Student: The target is inosine-5'-monophosphate dehydrogenase from Halobacteria: MSSIELTPSQQNILQELVNLYRDSESAVKGEEIAERVNRNPGTIRNQMQSLKALQLVEGVPGPKGGYKPTANAYDALQIQDMDHAAEVPLFHNGEEIEEANVAEINLASVHHPQNCRAEVTLQGSLADYDEGDSVTVGPTPLSKLQIVGTLDGKDDTSNKLILTIDDMVAPAEAPEH

The starting minibinder is: HRLSFAEFSDQYIAILEDLAEAAREGDADALRRVERRFNRLYERGGEDGAYRSLQEEGRFLLAFHMRKVEAAR

Folding the sequences together gives this model.
């Protein structure tokens, strides 16, 4: 049936919280997490509210407080890794890449000039992908979302393909079958 | 009076099917009806990340297809 799914951003933030907590063995401040994931501290605070509602994070009060992961956080991260690795096909220039592991898909809208973007995090090398290549990702497990994109850039630091979205459909399994 | 995630996701997927039909037909009025159905559904979801993930996806898909239909005009 359906399971609780973290967004790729939530998963990244939660994973970094776990890493930092393990290293320090004390509550982790939001600004410390923000520096690790290269995001605005206000954004991290908002995401932490969401993660607290999911019972994956708890707050530690006081001036030396911060956040710490719950036991559920470790289970959620393990489950998400398995689900993502098993379930999302990737096509590069029309060829299915059976060894590809799609870890994360983030959708971003650009106000102007009309561009919608997908950031696709892969495990493994990005070397074979070049600007202008066709990349199709999906269908995803629940909604059967499929994204047809053109590679606009690569972020080797976070191992992401950055796609301009040419088309997207959900459910992708609907044709004449 | 919130829906369980199973109930929410079932209704979400049903609305997605109508979105896909409206998009294939280029039917702007149908897309606006889909938008209203999504908004009513979103008000009945829980607050955890799984509900928000579907809401973000649905809003993105709808906006994408609305722009596409409007640009074809």

Tutor: The structures and binding effects discussed here may be plausible, but all are computed rather than measured.

Student: With the starting binder as the reference, what do I13V, L54S and L61R do?

Tutor: They are predicted to impair binding severely. In the reference, Ile13 in helix 1 and Leu54 in helix 3 rest against target Leu142, while Leu61 meets target Leu145 and Met168. The candidate has no reliable pose, but shrinking two hydrophobic side chains and charging a third probably spoils that packing.

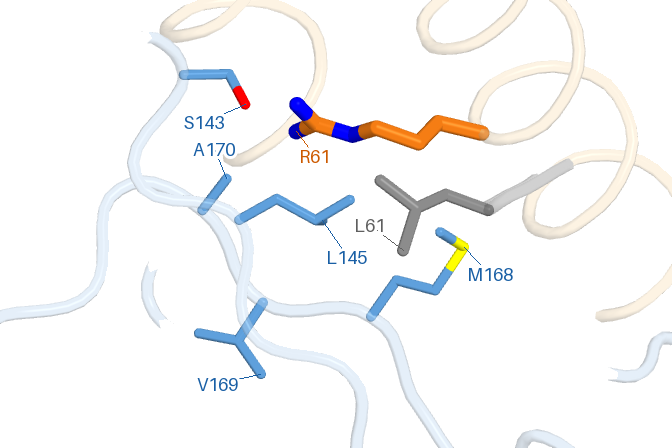
L61R near target Leu145 and Met168, with the old side chain gray, the new one orange and target residues blue. Dashes in these pictures mark polar contacts in a single prediction; some don't hold up in repeat predictions, and the text doesn't count them.

Student: What about I13Y with F64I?

Tutor: This pair is also predicted to impair binding greatly. Phe64, in helix 3, covers target Ile165, Asp167 and Met168. Isoleucine may cover less, or tyrosine may crowd target Leu142, but the placement is too uncertain to tell.

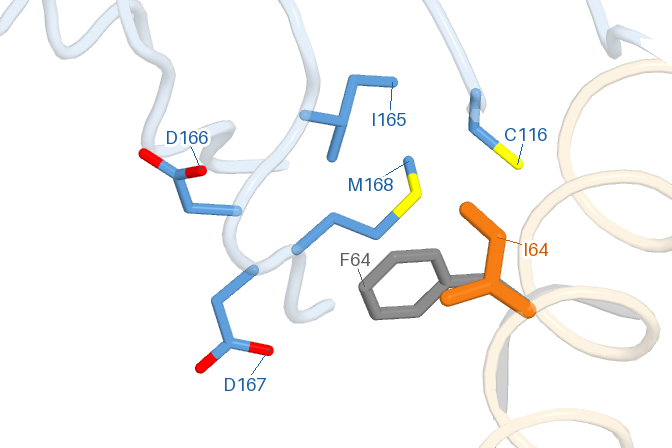
F64I overlaid on the reference pose, beside target Ile165, Asp167 and Met168.

Student: And L54F with E57I?

Tutor: These are predicted to impair binding. Phe54 still meets target Leu142, but isoleucine cannot make Glu57's hydrogen bond to target Ser143, and it leaves target Leu145 for Met82 as the binder shifts. Losing that polar anchor may contribute.

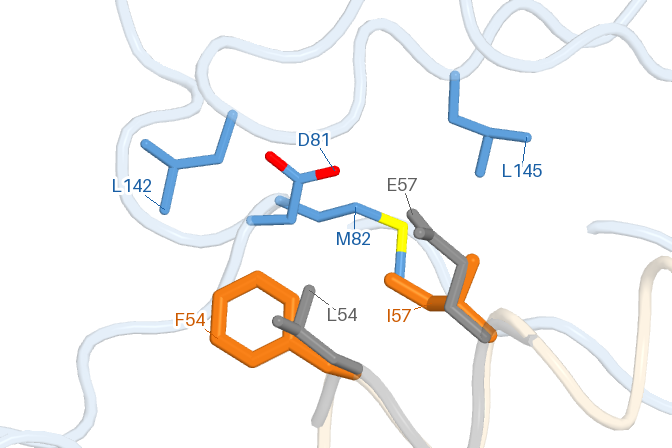
E57I and L54F near target Met82, Leu142 and Leu145, with the old binder overlaid on the new pose.

Student: How do F5I, R52F and L54A fare?

Tutor: They are predicted to impair binding sharply. Ile5 and Phe52 offer little contact, and Ala54 only grazes target Leu142 and Ser143. The binder moves, separating its Leu61 from target Leu145. Alanine may be too short to replace leucine's packing.

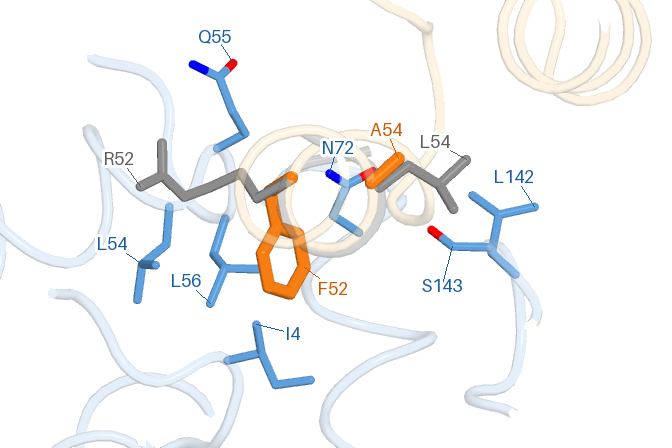
R52F and L54A near target Ile4, Leu142 and Ser143, with the old binder overlaid on the new pose.

Student: What happens with G49I and L61W?

Tutor: Predicted binding is heavily impaired, with no dependable pose. Gly49 lies close to target Glu5 and Gln10, and Leu61 sits against target Leu145 and Met168. Either spot might lack room for its larger replacement.

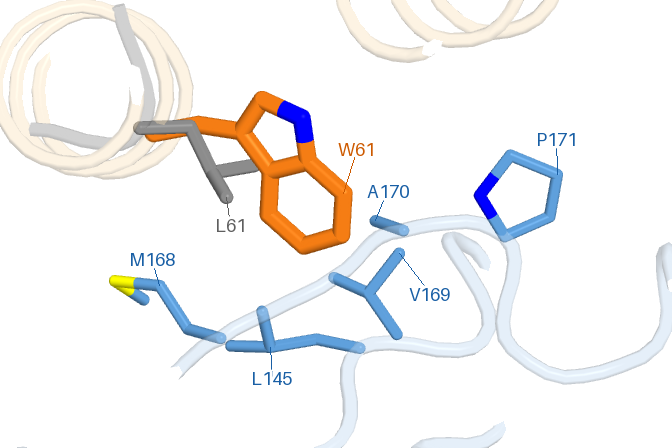
L61W overlaid on the reference pose, beside target Leu145, Met168 and Ala170.

Student: What about E57H and L61F?

Tutor: Together they are predicted to improve binding. His57 keeps the hydrogen bond to target Ser143 and lies against target Thr140, Ser143 and Leu145. Phe61 retains target Leu145 and Met168 and adds Val169 and Ala170. As the pose adjusts, binder Phe5, Tyr12 and Ile13 reach target Leu142, Ser143 and Lys144, respectively. The two flat rings seem to fill this surface better, though neither earns the credit alone. This candidate becomes the reference.

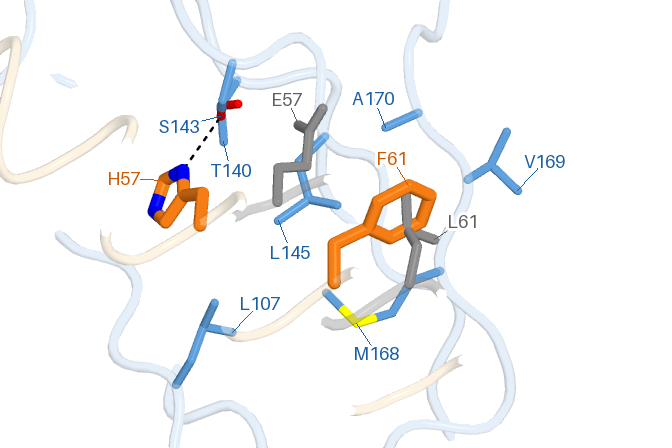
E57H and L61F among target Thr140, Ser143, Leu145 and Met168.

Student: On that reference, what do S4P, G46R and G49R do?

Tutor: They are predicted to impair binding drastically, leaving no trustworthy pose. None of the original residues steadily touches the target, so lost contacts don't explain it. The glycines, in a loop and early in helix 3, might support the binder's shape.

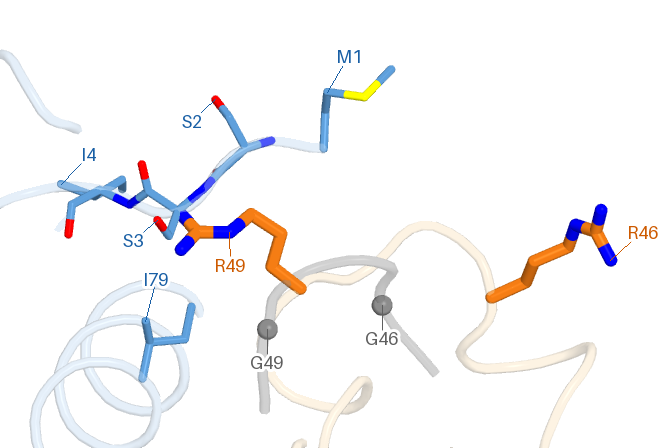
G46R and G49R overlaid on the reference pose, near target Met1, Ile4 and Ile79.

Student: And I13L, S53I and E56N?

Tutor: This set is predicted to impair binding. Leu13 keeps target Lys144 but loses Pro171. Ser53's contact with target Met82 gives way to a glancing one with Leu142, and binder position 56 stays clear of the target. Binder Phe5 also leaves target Leu142, so looser packing is a plausible cause.

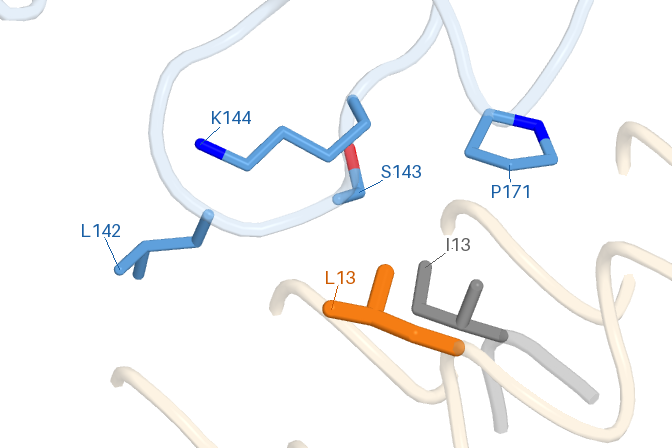
I13L beside target Lys144 and Pro171.

Student: How about G46R with E56Y?

Tutor: The pair is predicted to impair binding substantially. Arg46 finds no lasting partner, and Tyr56 only brushes target Asp81 and Leu107. The pose shifts, but these contacts offer no clear explanation.

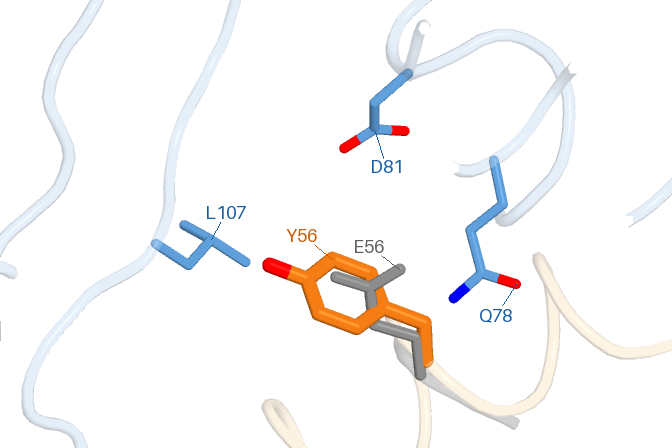
E56Y near target Asp81 and Leu107, with the old binder overlaid on the new pose.

Student: What do H57E and F60A do?

Tutor: They are predicted to impair binding severely, and the pose becomes uncertain. Phe60, in helix 3, nestles among target Leu107, Ala108, Cys116, Ile165 and Met168. Alanine's methyl probably leaves that hydrophobic patch unfilled, although losing His57 may matter too.

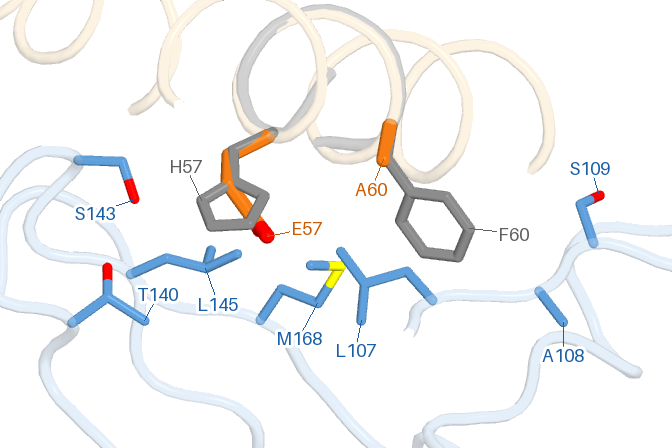
F60A and H57E overlaid on the reference pose, near target Leu107, Ser143 and Met168.

Student: And G49W, H57Y and R67V?

Tutor: Modelled binding is greatly impaired. Trp49 gains target Leu142, and Val67 touches target Pro113 as arginine did. In the shifted pose, Tyr57 meets target Leu107, Ser143 and Leu145 but lacks histidine's hydrogen bond. A ring alone may not suffice there.

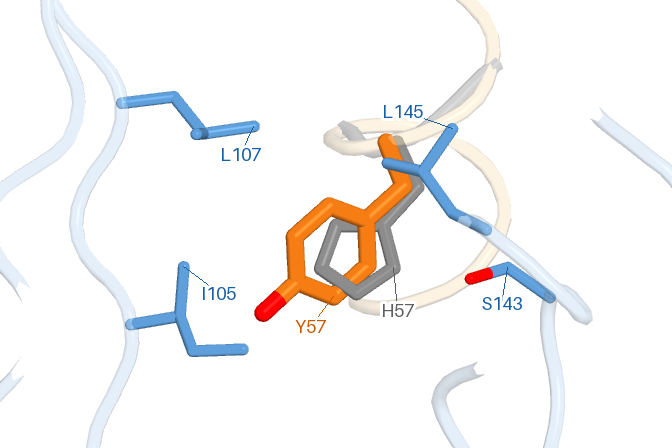
H57Y near target Leu107, Ser143 and Leu145, with the old binder overlaid on the new pose.

Student: What about R2L with H57E?

Tutor: These are predicted to impair binding sharply. Loop position 2 stays off the interface. Glu57 hydrogen-bonds to target Ser143 and touches Leu145 but misses Thr140, while binder Ile13 and Leu16 slip off target Pro171. This suggests that histidine's packing matters alongside its hydrogen bond.

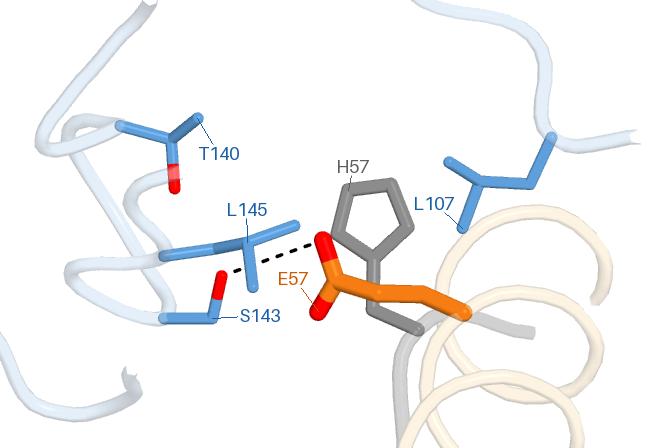
H57E beside target Thr140, Ser143 and Leu145.

Student: How do I13L, D48G and H57E fare?

Tutor: They are predicted to impair binding heavily. Glu57 again misses target Thr140, Leu13 moves to target Leu142 and Ser143, and loop residue Gly48 skims target Gln15. Binder Glu47 gains a salt bridge to target Arg22, which apparently cannot offset the losses, including helix 1's hold on target Pro171.

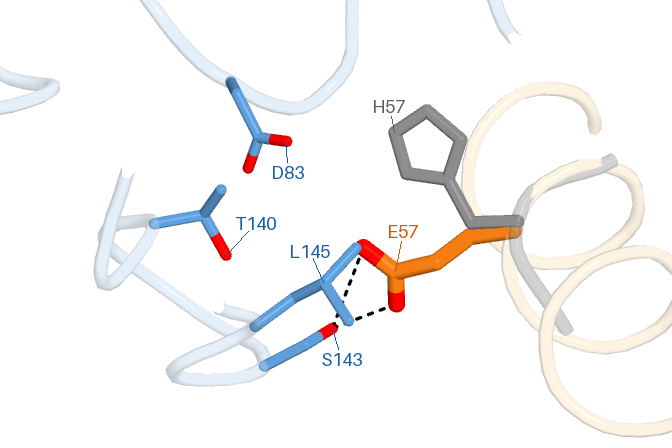
H57E near target Thr140, Ser143 and Leu145, with the old binder overlaid on the new pose.

Student: What happens with I13T, F60L and A63R?

Tutor: Predicted binding is severely impaired. Thr13 keeps target Pro171 but loses Lys144, and Arg63 hardly reaches target Val110. With the binder displaced, Leu60 meets only target Leu107 and Val110. Leucine may be too small for the patch phenylalanine spans, though that edit isn't isolated.

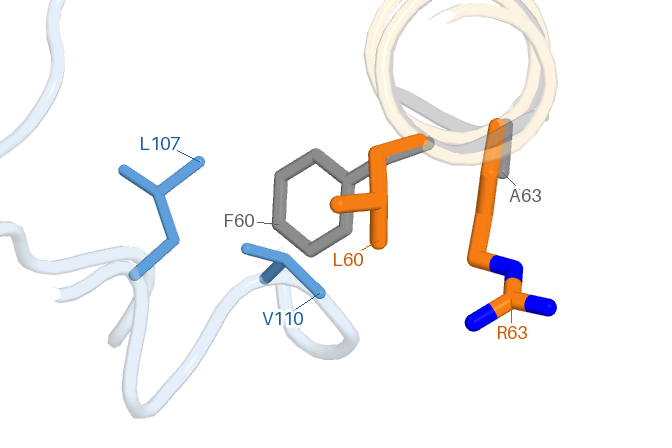
F60L and A63R near target Leu107 and Val110, with the old binder overlaid on the new pose.

Student: And R2L, A20S and H65W?

Tutor: These are predicted to improve binding. Where Ala20 in helix 1 only grazes target Ala170, Ser20 hydrogen-bonds to its backbone. Trp65 preserves histidine's bond to the backbone of target Met168, and Leu2 makes no steady contact. Binder Lys68 loses its salt bridge to target Asp167. Serine's added bond may help, but the gain belongs to the edits together, and all three are kept.

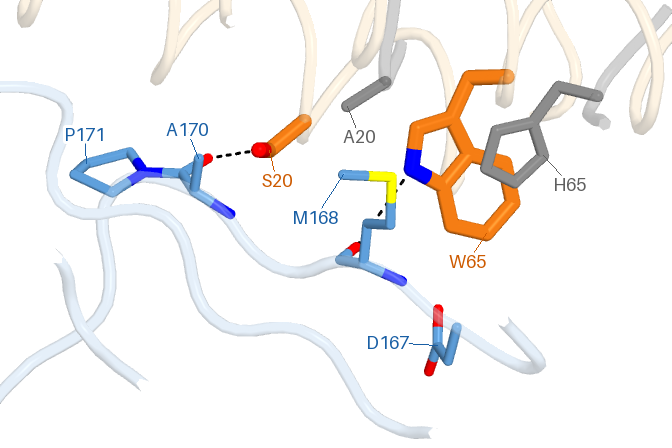
H65W and A20S beside target Met168 and Ala170.

Student: Which design is best overall?

Tutor: That candidate, whose R2L, A20S, E57H, L61F and H65W are predicted to improve binding greatly over the start: HLLSFAEFSDQYIAILEDLSEAAREGDADALRRVERRFNRLYERGGEDGAYRSLQEHGRFFLAFWMRKVEAAR

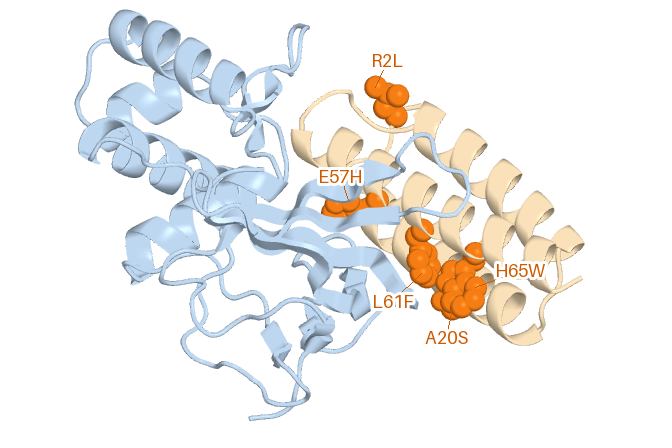
The final complex, with the target pale blue, the binder pale orange and side chains that differ from the start as orange spheres.

Student: So what does this target want from a binder?

Tutor: The predictions favor phenylalanines at binder positions 60, 61 and 64, covering the hydrophobic strand surface around target Leu107, Leu145, Ile165 and Met168. Beside them, they favor Leu54 against target Leu142, and His57 for combining packing with a hydrogen bond to target Ser143. Binder Ile13 and Leu16 supply aliphatic contact with target Pro171, while Ser20 and Trp65 offer hydrogen bonds to the target's backbone.

Since edits come in groups, individual preferences remain inferences. Still, the predictions argue against smaller side chains at 54, 60 or 64, arginine or tryptophan at 61, glutamate, isoleucine or tyrosine at 57, replacing Ile13, and putting bulky residues in place of Gly46 or Gly49.